Target, the flagellar export chaperone FliS from Liquorilactobacillus: MGYREVNNDYLRTQVMSASPIKLIIMLYEGAIKSLRIAERAIEDKDVPRAHRYLRSAKKIVNELKSSVDTTVEGDVPEQLVRLYEYCSNQLMVANLTKDTKPVDIVIHILNELLESWKKIATEK

Starting antibody Fv: VH: DVQLQESGPGLVKPSQSLSLTCSVTGYSITSEGDWNWIRQFPGNKLEWMGYIDYEGFTEYNPSLKNRVSITRDTSKNQFFLKLNSVTAEDTARYYCTRTKNLSDYWGQGTLVTVSA VL: DIVMTQSQKFMSTSVGDRVSITCKASQNIGEFLAWYQQKPGQSPKLLIYSAFLRQTGVPDRFTGSGSGTDFTLTINNMKSEDLADYFCQQYIIWPYTFGAGTKLELK

Structure prediction before any mutation:
Amino acid sequence: MGYREVNNDYLRTQVMSASPIKLIIMLYEGAIKSLRIAERAIEDKDVPRAHRYLRSAKKIVNELKSSVDTTVEGDVPEQLVRLYEYCSNQLMVANLTKDTKPVDIVIHILNELLESWKKIATEK
Amino acid sequence: DVQLQESGPGLVKPSQSLSLTCSVTGYSITSEGDWNWIRQFPGNKLEWMGYIDYEGFTEYNPSLKNRVSITRDTSKNQFFLKLNSVTAEDTARYYCTRTKNLSDYWGQGTLVTVSA
Amino acid sequence: DIVMTQSQKFMSTSVGDRVSITCKASQNIGEFLAWYQQKPGQSPKLLIYSAFLRQTGVPDRFTGSGSGTDFTLTINNMKSEDLADYFCQQYIIWPYTFGAGTKLELK
């Protein structure tokens, strides 16, 4: 809900204290790719393929969550962890229901965050 | 330090099957990643053929019309390409690659000629 | 399938030049675009991913730009070792597809 209020300053704090930004970008791209394949699989009613790629994306979201440095000052680390937890839950819902709507929500969130990470990557 | 090496016959007769092995060192094919076959035709065109992932699931390029099969032997840390019913149009250099998002490790490639 | 088009098959250049190689996707791929370099007798080597991020070990004279459908690989201060084939690839969704390549040649 407050997702659009999380801006580049918060993300810069995460980068300076946790993971190399190029690794973060690659994880985001991997997750988004898996989710697009999962959406196609859901639309094709290919349940095993949908399950596989939703699980793959959920693993990546959990890796991103575990890489958040919670020792960084302020409430942004907790907000980011909660956002990743929300994404992970939406992917579980998508897998249980075989519905693309929760997948679309996660793709949108990840794309918005990815844009911010890439902006930070070019400032260096 | 991940290394991939292709091996197999360099000459295959039309209508037979092409079989190649990719031997991987420095990284387990069951850890993470997708283990791909990509071929390069005369004239340089590249074509993704498919992959087997770290859990053993496969994805294939639809353009290969179910002629392609990718398998693995995890005890040998190898994965394999089989392409059925080959024609001269399958003459190409065949590469094995690893991707997590994109092909960051490539074998040296092995030339396969399909000729009578 | 997403078609990747490199409209120039060959480009003539000189050492020291600035060279730009273009790639066009048949539909929006965001920034899910990679560039590969292939020297004669070698396998392709990843240069650029995410449209503009350099792979480890790639000199900073190589830059990528673009988003959506139009992408450019730029080589500043061209060196003789940069004479090669260059391929773009989309990785937004399988099947992964490549451009036909652009070969850099000396004038």
């Amino acid at each position: 809900m407050g997702y659009r209020e999380v801006n580049n300053d918060y993300l810069r704090t995460q980068v300076m204290s946790a993971s190399p930004i190029k690794l973060i970008i690659m994880l985001y791209e991997g997750a988004i790719k898996s989710l697009r394949i999962a959406e196609r699989a859901i639309e094709d009613k290919d349940v095993p393929r949908a399950h596989r790629y939703l699980r793959s994306a959920k693993k990546i979201v959990n890796e991103l969550k575990s890489s958040v440095d919670t020792t960084v000052e302020g409430d942004v680390p907790e907000q980011l962890v909660r956002l990743y937890e929300y994404c992970s839950n939406q992917l579980m819902v998508a897998n249980l229901t075989k519905d693309t709507k929760p997948v679309d929500i996660v793709i949108h969130i990840l794309n918005e965050l990815l844009e911010s990470w890439k902006k930070i990557a070019t400032e260096k | 330090d991940v290394q991939l090496q292709e091996s197999g016959p360099g000459l295959v007769k039309p209508s037979q099957s092409l079989s190649l092995t990719c031997s991987v060192t420095g990284y387990s094919i069951t850890s993470e990643g997708d283990w791909n076959w990509i071929r390069q035709f005369p004239g340089n065109k590249l074509e993704w053929m498919g992959y087997i992932d770290y859990e053993g699931f496969t994805e294939y390029n639809p353009s290969l019309k179910n002629r392609v099969s990718i398998t693995r032997d995890t005890s040998k840390n190898q994965f394999f390409l089989k392409l059925n019913s080959v024609t001269a149009e399958d003459t190409a250099r065949y590469y094995c690659t690893r991707t997590k998002n994109l092909s960051d490790y490539w074998g040296q490639g092995t030339l396969v000629t399909v000729s009578a | 399938d997403i078609v990747m088009t490199q409209s120039q098959k060959f480009m003539s250049t000189s050492v020291g030049d600035r060279v730009s190689i273009t790639c066009k996707a048949s539909q929006n791929i965001g920034e899910f675009l990679a560039w590969y370099q292939q020297k004669p007798g070698q396998s392709p080597k990843l240069l650029i991913y995410s449209a503009f991020l350099r792979q480890t070990g790639v000199p900073d004279r190589f830059t990528g730009s673009g988003s959506g459908t139009d992408f450019t690989l730029t080589i500043n201060n061209m060196k003789s070792e940069d004479l090669a084939d260059y391929f773009c690839q989309q990785y937004i969704i399988w099947p992964y597809t490549f451009g036909a390549g652009t070969k850099l040649e000396l004038k």

The site lay on the helices of FliS, where hydrophobic Ile25, Met26, Ile32 and Ile37 sat among Glu29 and many lysines and arginines. Below, antibody residues are marked HC (heavy chain) or LC (light chain), unmarked residues belong to the target, and numbering is sequential along each chain. Every structure and binding change was computed, and none was checked by measurement. Each trial was compared with the template, the best design up to that point.

Trial 1, HC F57D + HC K100R, basically pushed predicted binding downward. HC Phe57 in CDR-H2 had packed against Arg52, while HC Lys100 only grazed Lys33. The variant could not be placed reliably. Losing the ring may have cost more than a new negative charge could repay.

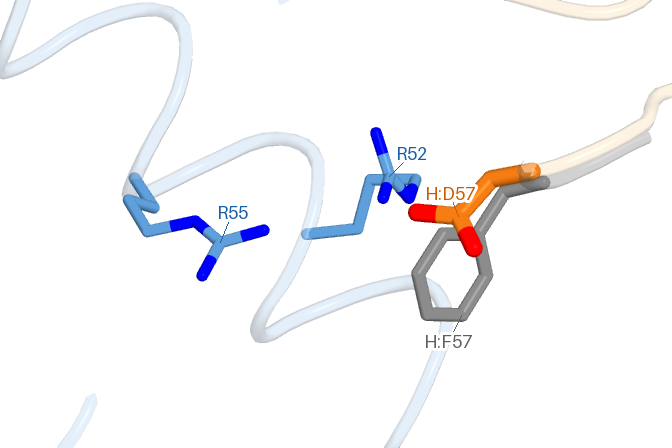
HC F57D near Arg52 and Arg55, overlaid on the template's pose, with the old side chain gray, the new one orange and target residues blue. In every panel, a dashed line is a polar contact in that particular model; the description keeps to bonds found in a majority of the models.

In trial 2, the LC F32H + LC R54D form was predicted to grip the target less tightly. LC Phe32 in CDR-L1 had rested on Glu29 and Ile32, and the backbone of LC Arg54 had hydrogen-bonded to Lys22. The new pose was uncertain, but polar histidine may suit Ile32 poorly.

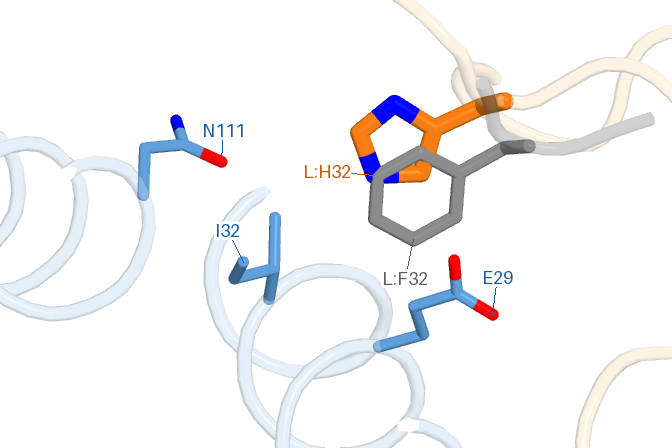
LC F32H with Glu29, Ile32 and Asn111.

Owing to LC F32L + LC R54N in trial 3, the modelled complex weakened. Again no dependable pose emerged. Leucine preserved hydrophobicity, so the broad face of LC Phe32 may matter, although both trials also replaced LC Arg54.

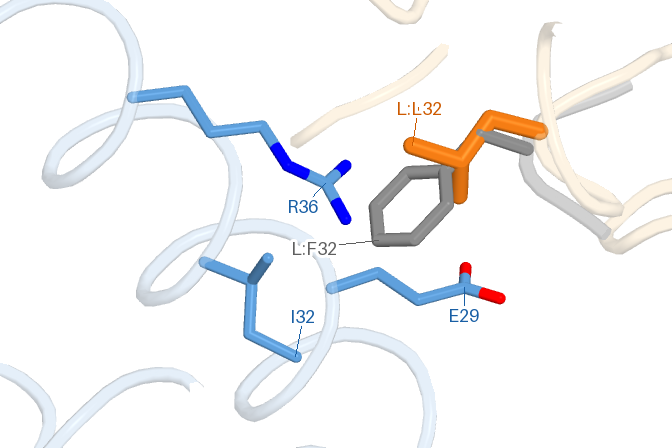
LC F32L with Glu29, Ile32 and Arg36.

Trial 4's LC F52E variant, modelled with the target, was seemingly a weaker binder. LC Phe52 in CDR-L2 had lain against Lys118 and Thr122. Glutamate could in principle pair with that lysine, but its pose was unresolved. Packing along the lysine's hydrocarbon stem was probably worth more.

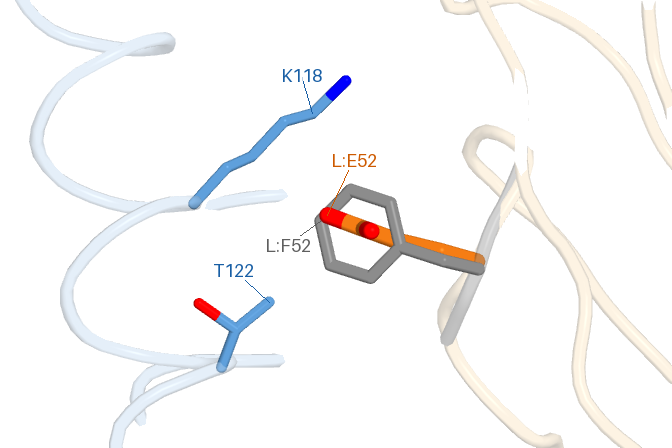
LC F52E beside Lys118 and Thr122, overlaid on the template's pose.

Carrying HC Y51A + LC S50M in trial 5, the binder formed a weaker predicted interaction than the template. HC Tyr51 had hydrogen-bonded to Tyr53, and LC Ser50 to Glu29. The variant had no trustworthy pose, and the loss of either hydroxyl could have been responsible.

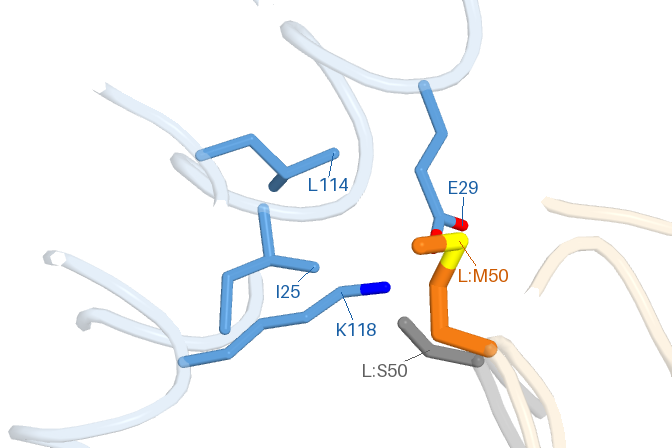
LC S50M among Ile25, Glu29, Leu114 and Lys118, overlaid on the template's pose.

Trial 6, LC E31L, drove computed binding down. LC Glu31 in CDR-L1 had formed a salt bridge with Lys118, which leucine cannot do. Although the new contacts were unclear, this lone substitution suggested that the charge pair was valuable.

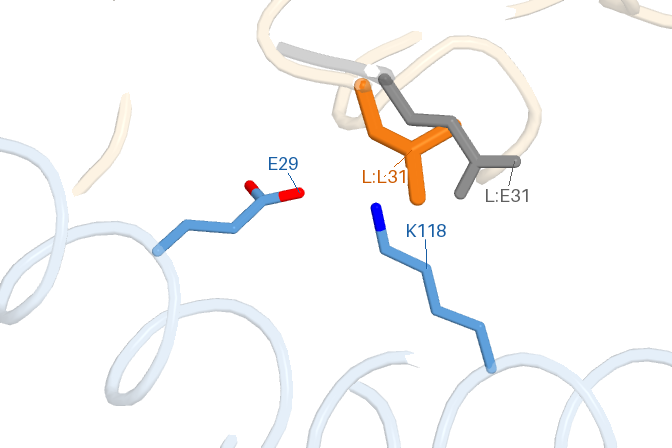
LC E31L near Glu29 and Lys118, overlaid on the template's pose.

In trial 7, the LC Y49D + LC W94L form was expected to hold the target far more tightly, and became the template. Framework LC Tyr49 had packed on Lys22, whereas aspartate made no lasting contact. In CDR-L3, LC Leu94 kept the tryptophan's packing on Ile37 but lost its backbone hydrogen bond to Arg40, which LC Ile93 also stopped touching. These losses do not explain the gain, and neither substitution can be credited alone.

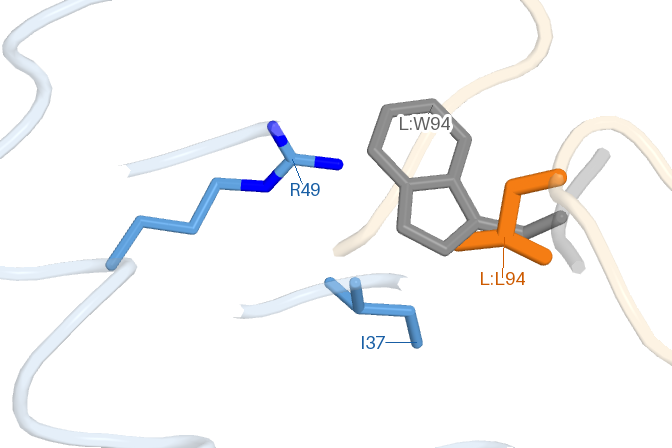
LC W94L with Ile37 and Arg49.

With LC D49W in trial 8, the modelled complex strengthened, and this variant became the template. Where aspartate had found no steady partner, tryptophan packed against Lys22, Ile25 and Met26. Its large ring probably covered a hydrophobic patch that the smaller side chains had left more exposed.

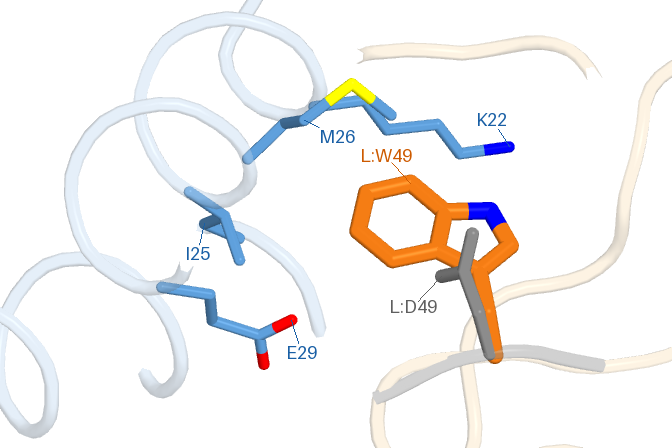
LC D49W with Lys22, Ile25, Met26 and Glu29.

The HC D53S + LC L53V variant of trial 9 looked a much weaker binder in the model. HC Asp53 had formed a salt bridge with Arg52, and LC Leu53 had packed on Ile25. No convincing pose was found. Serine lacks the charge and valine has less reach, so either could have hurt.

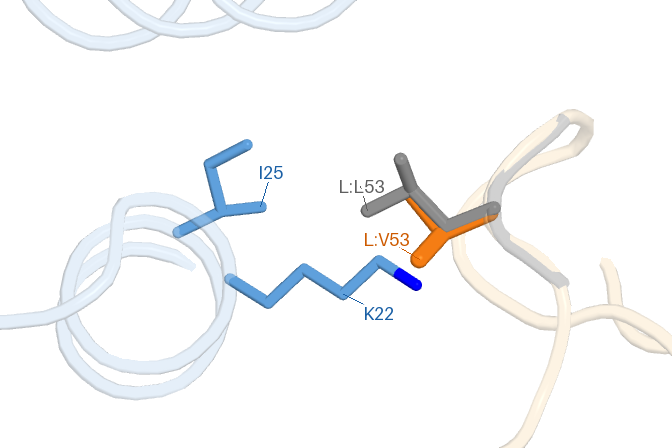
LC L53V near Lys22 and Ile25, overlaid on the template's pose.

Bearing HC F57E + HC N101G in trial 10, the binder had a far weaker computed interaction than the template, and no settled pose. HC Asn101 in CDR-H3 had only brushed Met26, though glycine might loosen that loop. As in trial 1, an acid had replaced the HC Phe57 ring lying on Arg52, again alongside another substitution.

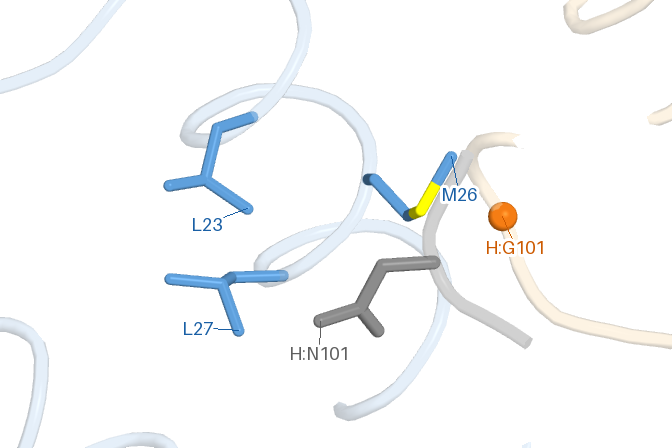
HC N101G near Leu23, Met26 and Leu27, overlaid on the template's pose.

Trial 11, HC E59L + HC L102R, sent predicted binding sharply downward. HC Glu59 in CDR-H2 had formed a salt bridge with Arg49 and both hydrogen-bonded to and packed on Tyr53, while HC Leu102 had no stable contact. The pose became uncertain. Leucine cannot make those polar bonds, and arginine added positive charge to a binder facing a basic site.

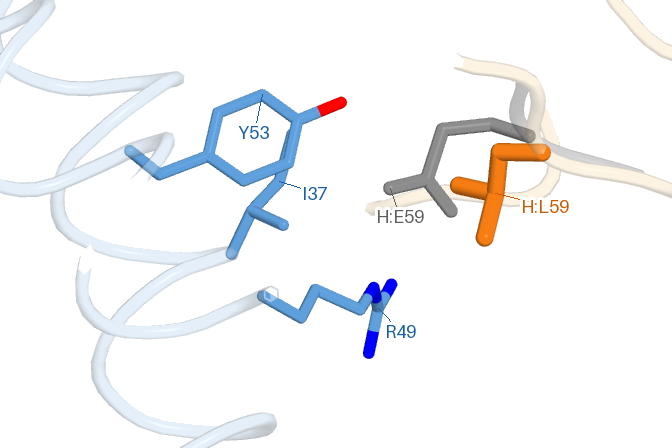
HC E59L near Ile37, Arg49 and Tyr53, overlaid on the template's pose.

In trial 12, the HC E59Q + LC Y96F form had a looser predicted grip. HC Gln59 only skimmed Ile37, Arg49 and Tyr53. LC Phe96 still packed on Lys33 but lacked tyrosine's hydrogen bond to it. New backbone hydrogen bonds, from HC Thr58 to Arg49 and HC Asn101 to Lys33, apparently did not make up for the missing charge and hydroxyl.

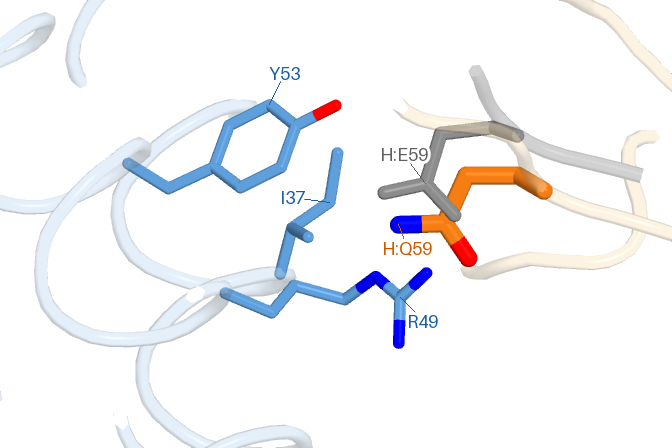
HC E59Q with Ile37, Arg49 and Tyr53.

Owing to HC Y54L + LC S50N in trial 13, the computed complex weakened greatly. HC Tyr54 had lightly touched Arg52 and Lys59, and LC Ser50 had hydrogen-bonded to Glu29 and Lys118. The binder adopted a different pose, with HC Leu54 making no steady contact and LC Asn50 bonding to and packing on Lys45. Serine's small size may have suited the original site.

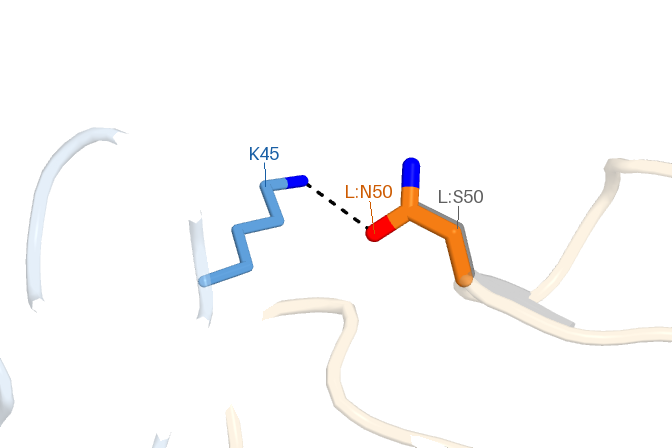
LC S50N with Lys45, the old binder overlaid on the new pose.

Trial 14's LC W49Y + LC L94Y variant, as modelled, seemed a far weaker binder and could not be confidently positioned. It gave up the tryptophan covering Lys22, Ile25 and Met26, and put an aromatic ring where LC Leu94 had met Ile37. This roughly restored the starting chemistry at both positions.

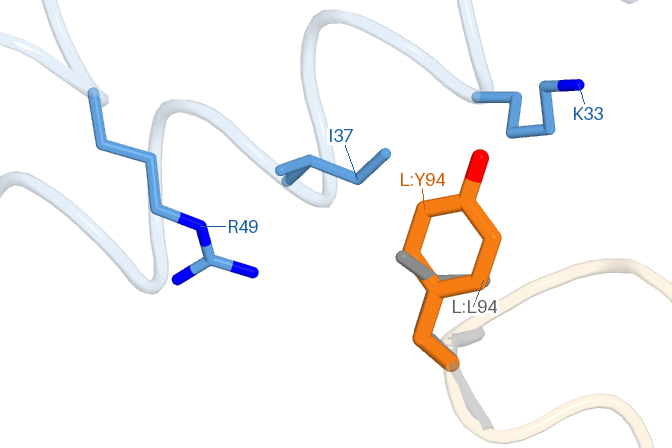
LC L94Y near Lys33, Ile37 and Arg49, overlaid on the template's pose.

Carrying LC W49Y + LC L53N in trial 15, the binder was predicted to interact much more weakly than the template. Both original residues had packed on Ile25. The pose changed, and neither replacement kept a steady contact, suggesting that this patch needed substantial nonpolar cover.

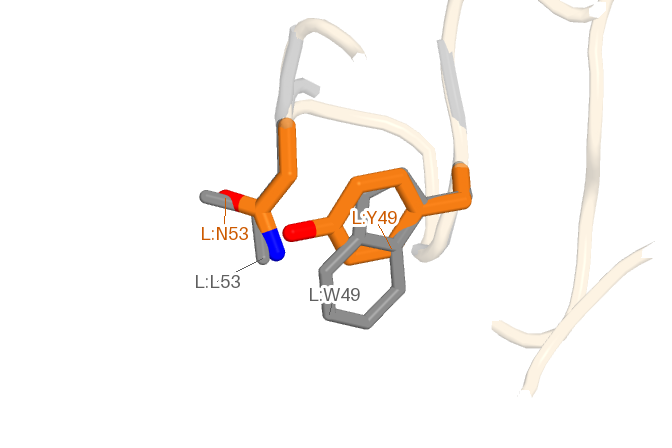
LC W49Y + LC L53N, with the old binder overlaid on the new pose and no target residue near enough to draw.

Trial 16, HC T99S + LC I93D, nudged nothing into contact at the heavy-chain position but raised predicted binding, and was carried forward. Neither original residue had touched the target steadily. LC Asp93 now formed a salt bridge with Arg36, and LC Ser50 gained a backbone hydrogen bond to Lys118. The new charge pair is a plausible cause, though it was not tested alone.

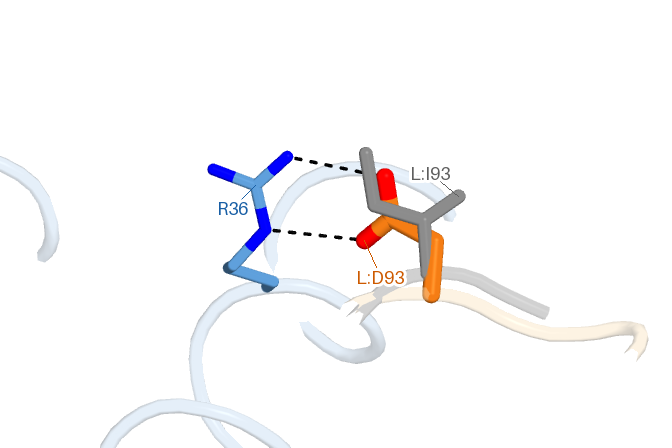
LC I93D with Arg36.

This was the best design overall, combining HC T99S + LC Y49W + LC I93D + LC W94L. Its modelled interface was confident, and it was predicted to bind far better than the starting antibody.

Final sequence: VH: DVQLQESGPGLVKPSQSLSLTCSVTGYSITSEGDWNWIRQFPGNKLEWMGYIDYEGFTEYNPSLKNRVSITRDTSKNQFFLKLNSVTAEDTARYYCTRSKNLSDYWGQGTLVTVSA VL: DIVMTQSQKFMSTSVGDRVSITCKASQNIGEFLAWYQQKPGQSPKLLIWSAFLRQTGVPDRFTGSGSGTDFTLTINNMKSEDLADYFCQQYIDLPYTFGAGTKLELK

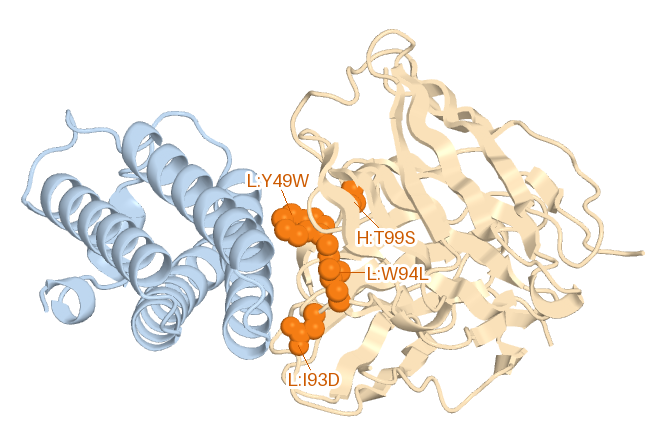
The final complex, with FliS pale blue, the binder pale orange and side chains that differ from the start as orange spheres.

Overall, the predictions favored nonpolar cover on the Lys22, Ile25 and Met26 patch, supplied by LC Trp49 and LC Leu53, with LC Leu94 on Ile37. They favored keeping aromatic rings at LC Phe32, LC Phe52 and HC Phe57, and acids facing the basic residues: LC Glu31 to Lys118, LC Asp93 to Arg36, HC Asp53 to Arg52 and HC Glu59 to Arg49. Hydroxyls at LC Ser50, LC Tyr96 and HC Tyr51 also appeared worth retaining. Single substitutions supported LC Trp49, LC Phe52 and LC Glu31 directly, while the other preferences were inferred from pairs. The models argued against neutralizing salt bridges, shrinking the cover over Ile25, or trading a well-packed ring for an acid merely because a lysine or arginine lay nearby.